# A nanobody against aspartate 1-decarboxylase

A glutamate, flanked by a valine and a leucine, marks a short strand of bacterial aspartate 1-decarboxylase. This strand, with neighbouring loops and a helix, forms the site for the nanobody studied here. All structures and outcomes are computed, with designs compared by their modelled interfaces and nothing measured.

Target sequence: MFRTMLKSKIHRATVTQADLHYVGSVTVDEDLLDAADLLPGEQVAIVDITNGARLETYVIPGRRGSGVIGINGAAAHLVHPGDLVILISYGQMDDAEARAYRPKVVHVDADNKIVELTADPTTAAPGTAGAPVPNPLAATPA

Starting nanobody: EVQLVESGGGVVQPGGSLRLSCVASRITVSNRYMAWYRQTPGNQRDWLATILKNDRTQYADSVKGRFTVSRDNAKNTVYLQMNSLRPEDTALYYCRDSTDGYWGQGTLVTVSS

Numbering runs sequentially along each chain, not by an antibody scheme. Each design makes one substitution in the parent, the best design so far.

## CDR1 beside the strand

What does A35I do to the starting nanobody?

Prediction: Binding is about unchanged. The binder's Ala35 only grazes target Val115, whereas isoleucine reaches target Glu116. Binder Ser98 gains packing against target Leu117, but binder Asn54 loses its hydrogen bond to target Asp31, so gains and losses may cancel. The parent stays.

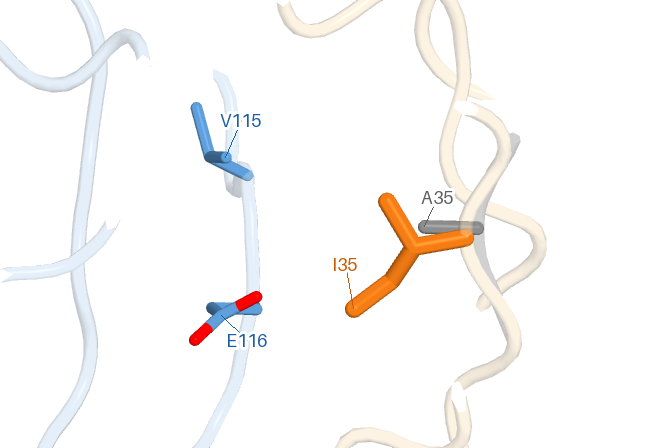
A35I near target Val115 and Glu116, with the old side chain gray, the new one orange and target residues blue. Here and below, any dashes link polar atoms that lie close in one sampled model; only those that persist from model to model count as bonds in the text.

How does Y33F, which removes a hydroxyl, compare?

Prediction: It is a poorer predicted binder. Both rings rest against target Ala35, Ile114 and Leu117, but binder Thr50, Asn54 and Gln58 each lose a hydrogen bond. The hydroxyl may help seat the binder indirectly, and Tyr33 stays.

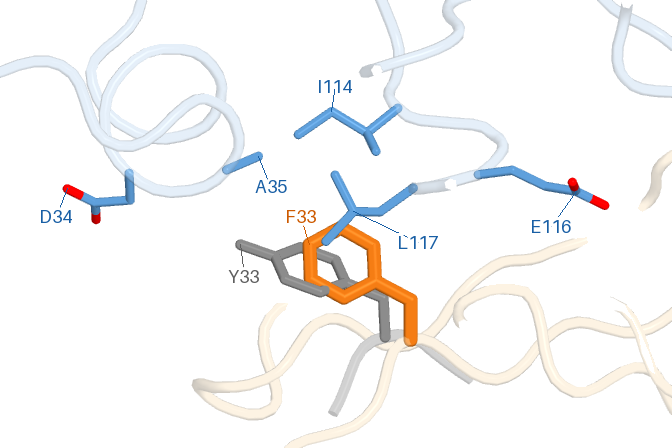
Y33F with target Ala35, Ile114 and Leu117.

## CDR3 along the strand

What follows from T99V, which trades a hydroxyl for a methyl?

Prediction: Predicted binding is improved. Binder Thr99 only brushes target Leu117, Thr118 and Ala119, while Val99 forms a backbone-to-backbone hydrogen bond with Leu117. Binder Tyr37, Thr50 and Lys53 gain packing against target Glu116, Val115 and Asp34 respectively, although the Asn54 bond is lost. Valine favors extended backbones, which may help this pairing. This design becomes the parent.

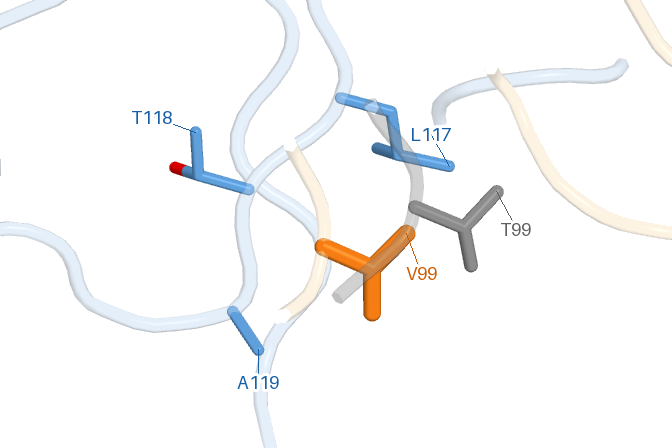
T99V with target Leu117, Thr118 and Ala119.

What if V99D puts a charge there?

Prediction: The design is predicted to bind far worse. Asp99 loses the backbone bond and hardly meets target Leu117, and binder Tyr33 comes away from target Ile114. Aspartate is a poor strand former and adds negative charge near target Glu116, and either could be responsible. Val99 is retained.

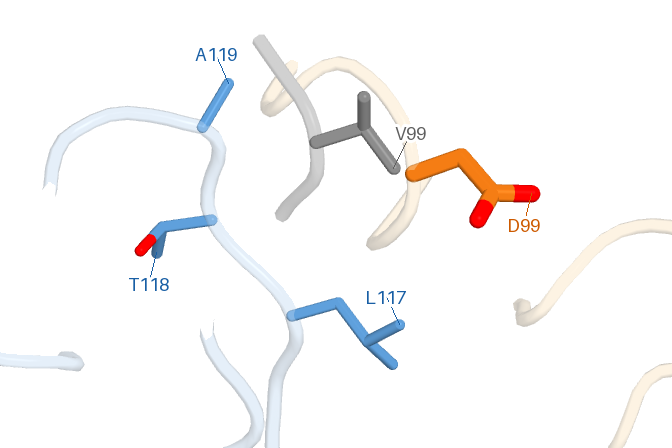
V99D with target Leu117, Thr118 and Ala119.

One residue earlier, what does S98F do?

Prediction: It is expected to reduce affinity. Binder Ser98 lies against target Glu116, and phenylalanine extends that contact to Val115 and Leu117. However, binder Tyr33 loses target Ile114, and binder Tyr37 loses its packing on Glu116. The ring apparently gains its contacts at its neighbours' expense, and serine stays.

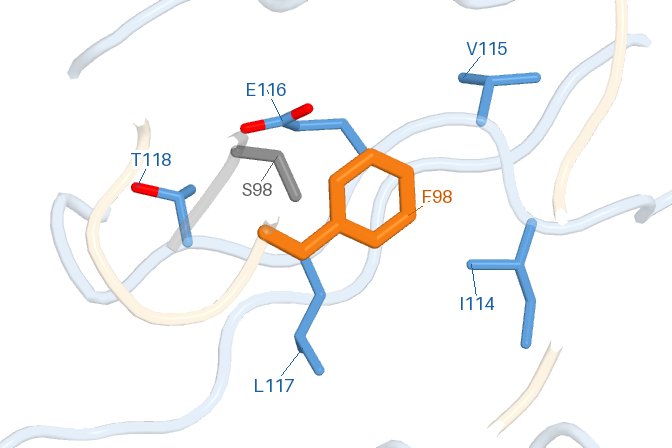
S98F with target Val115, Glu116 and Leu117.

How does the loop respond to D100P?

Prediction: Predicted binding is greatly reduced. Binder Asp100 forms a salt bridge with target Arg102, whereas proline makes no lasting contact. The packing that Tyr37, Thr50 and Lys53 gained with Val99 also disappears. The lost charge, proline's constrained backbone or both may be the cause. Asp100 is kept.

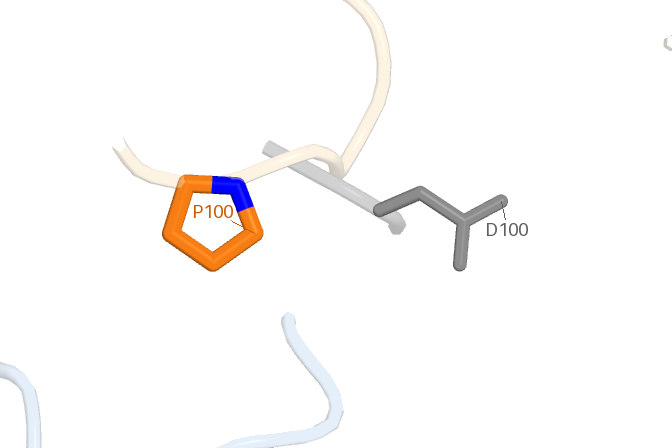
D100P, with the old binder laid onto the new pose and no target residue close enough to draw.

What about an aliphatic side chain, through S98L?

Prediction: This is a much poorer predicted binder. Leucine adds target Val115 to serine's contact with Glu116, but binder Tyr37 loses both its hydrogen bond and its packing with Glu116. Crowding is again a plausible explanation, and the parent stands.

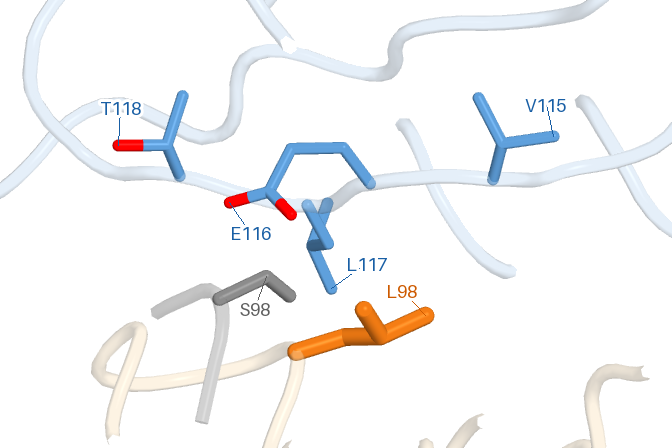
S98L with target Val115, Glu116 and Leu117.

## The outer part of CDR1

What is the effect of T28S?

Prediction: Predicted binding is essentially unchanged. Neither threonine nor serine at binder position 28 keeps a contact with the target, so the missing methyl probably has little to influence. Thr28 remains.

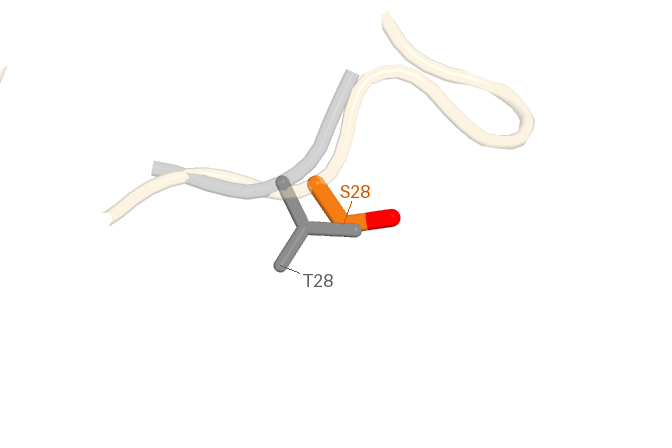
T28S, with no target residue close enough to draw.

## Facing target Glu116

What happens with the small, acidic S98D?

Prediction: It is expected to reduce affinity sharply. Serine lies against target Glu116, but with aspartate the binder has no reliable modelled placement, so its contacts cannot be read. Repulsion between the two carboxylates is a reasonable guess. Ser98 stays.

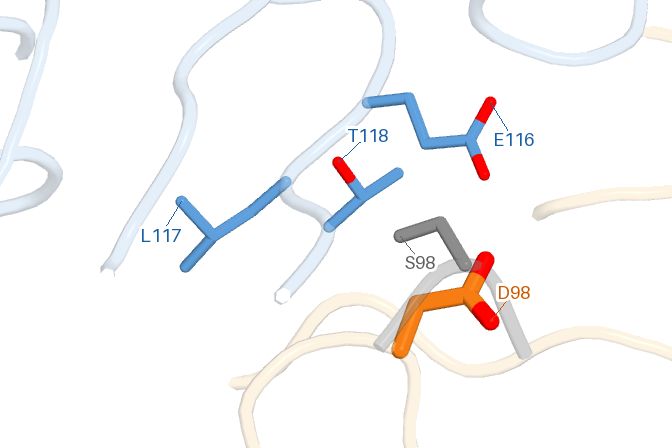
S98D with target Glu116, Leu117 and Thr118.

And with a polar ring, S98H?

Prediction: The nanobody is predicted to bind much worse. Histidine keeps contact with target Glu116, reaches Leu117 and hydrogen-bonds to the Val115 backbone. Yet binder Tyr37 loses its hold on Glu116, and binder Tyr33 leaves target Ile114. Polarity does not seem to compensate for bulk, and the substitution is dropped.

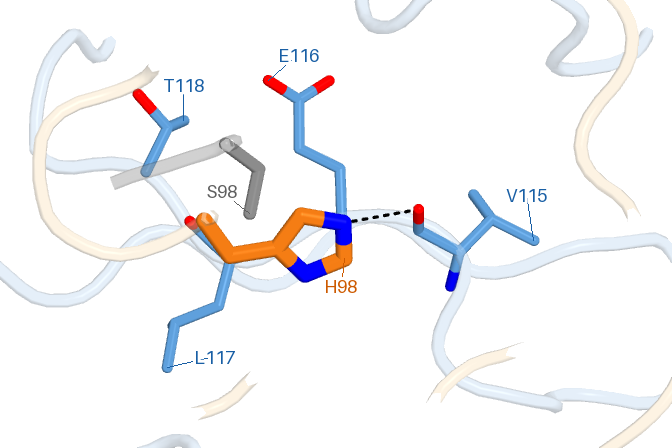
S98H with target Val115, Glu116 and Leu117.

## Around target Ile114

How does Y33M, exchanging a ring for a flexible chain, fare?

Prediction: Predicted binding is strongly reduced. Binder Tyr33 spans target Ala35, Ile114 and Leu117, while the methionine design settles into no dependable position. A flat, rigid ring may be needed to bridge helix and strand. Tyrosine stays.

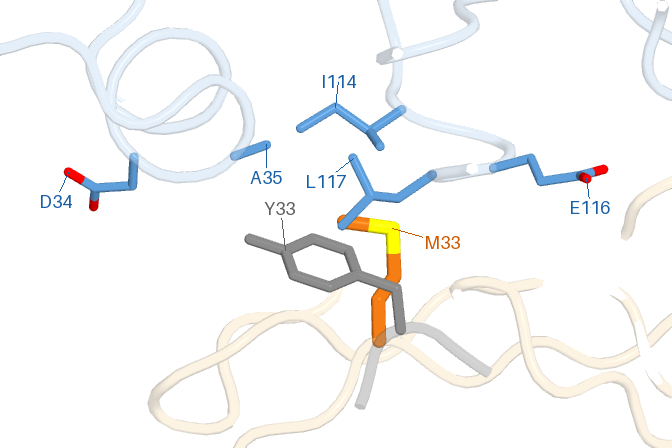
Y33M with target Ala35, Ile114 and Leu117.

In CDR2, what does L52I change?

Prediction: Expected affinity is about the same. Both isomers lie against target Asp31 and Ile114, which suggests that either shape fits. Binder Thr50 and Gln58 each lose a hydrogen bond, with no evident cost. The parent keeps Leu52.

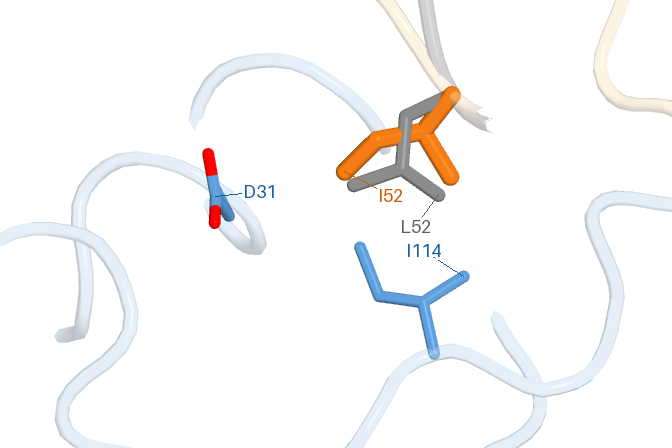
L52I with target Asp31 and Ile114.

## Where CDR3 and CDR1 meet the strand

What does the added methyl of S98T do?

Prediction: It is expected to enhance affinity. Threonine keeps serine's contact with target Glu116 and adds a hydrogen bond to the Leu117 backbone, although binder Tyr37 loses its packing on Glu116. Small, uncharged and branched near the backbone, threonine may steady the loop without crowding it. This design is the new parent.

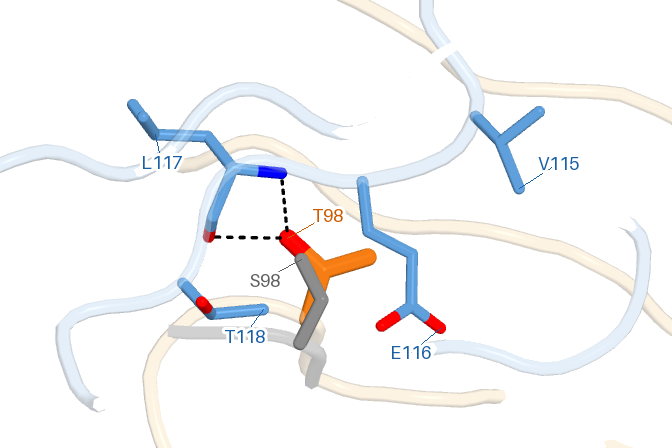
S98T with target Val115, Glu116 and Leu117.

How does the larger ring of Y33W compare?

Prediction: The result is a far poorer predicted binder. Tyrosine's contacts with target Ala35, Ile114 and Leu117 give way to a complex too uncertain to interpret. Tryptophan may be too wide for the space, and Tyr33 is retained.

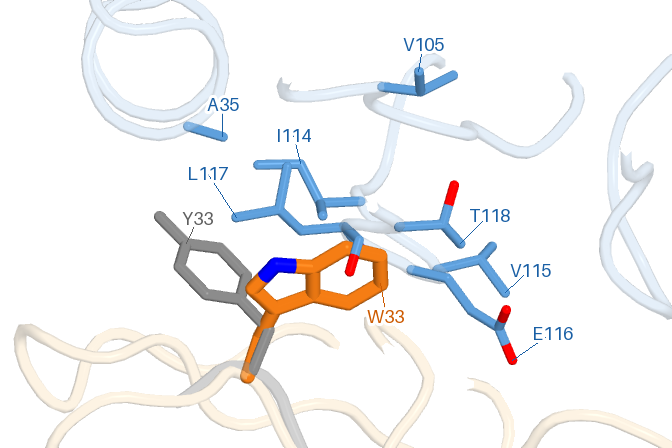
Y33W laid onto the earlier design's pose, with target Ala35, Ile114 and Leu117.

What does A35I do in a parent carrying Thr98 and Val99?

Prediction: This design is predicted to bind better. Where alanine grazes target Val115, isoleucine rests against Leu117, and the binder shifts. Binder Tyr33 leaves target Ile114 and hydrogen-bonds to the backbone of target Ala35. Binder Tyr37 trades its bond to Glu116 for one to the Val115 backbone, and Asn54 regains target Asp31. The same substitution was neutral earlier, so its value appears to depend on the altered CDR3. This design becomes the parent.

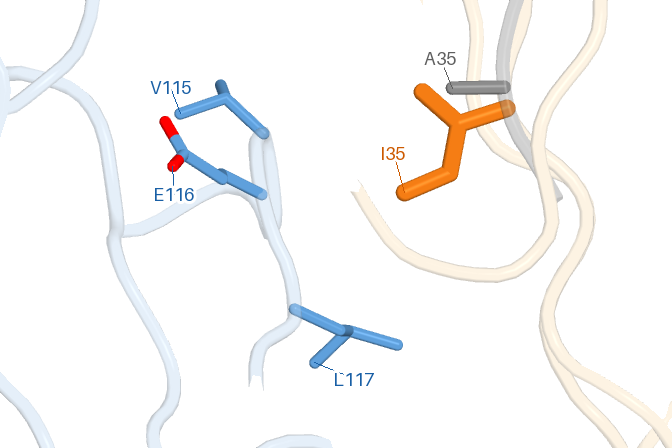
A35I with target Val115, Glu116 and Leu117.

What if I35S makes that position small and polar?

Prediction: Predicted binding is reduced. Serine hydrogen-bonds to the backbone of target Val115 but gives up isoleucine's packing on Leu117. The binder shifts again, and the bonds just gained by Tyr33, Tyr37 and Asn54 are lost as others form. Nonpolar contact seems more valuable here, and Ile35 stays.

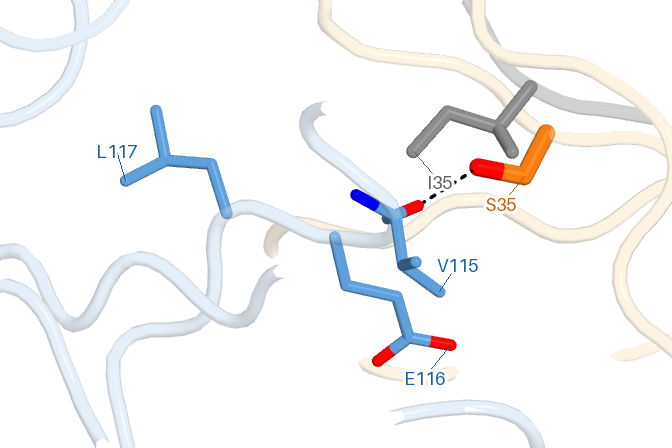
I35S with target Val115, Glu116 and Leu117.

## What the target wants

The best design combines A35I, S98T and T99V. It is predicted to bind far better than the start, with a confidently modelled interface.

Final nanobody: EVQLVESGGGVVQPGGSLRLSCVASRITVSNRYMIWYRQTPGNQRDWLATILKNDRTQYADSVKGRFTVSRDNAKNTVYLQMNSLRPEDTALYYCRDTVDGYWGQGTLVTVSS

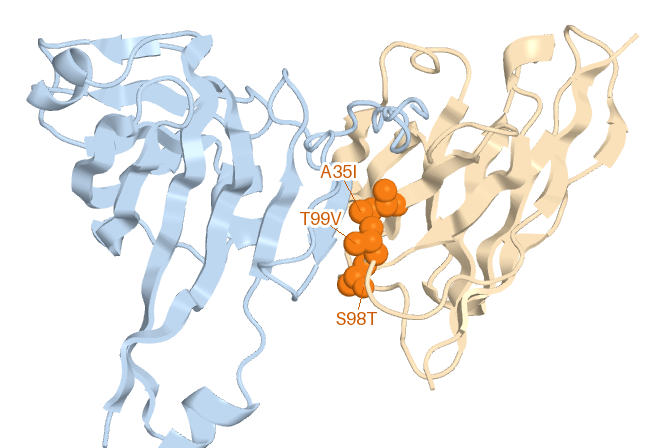
The final complex, with the target pale blue, the binder pale orange and side chains that differ from the start as orange spheres.

The predictions favor a binder that follows the target from Lys113 to Ala119, hydrogen-bonding to its backbone and covering Leu117. On the binder, that means tyrosine at 33, isoleucine at 35 alongside the altered CDR3, a small uncharged residue at 98 (preferably threonine), valine at 99 and aspartate at 100. In the final model, Asp100 bonds to target Thr118 and the Ala119 backbone.

Binder Tyr37, Trp47, Thr50 and Gln58 support this stretch, while Arg56 and Asp61 form salt bridges with target Asp31 and Lys113, though none of these is varied here. Position 52 accepts leucine or isoleucine, and position 28 threonine or serine.

The predictions disfavor bulk at 98, aspartate at 98 or 99, proline at 100, serine in place of Ile35, and phenylalanine, methionine or tryptophan at 33. They favor side chains that add contact while leaving their neighbours room to reach the strand.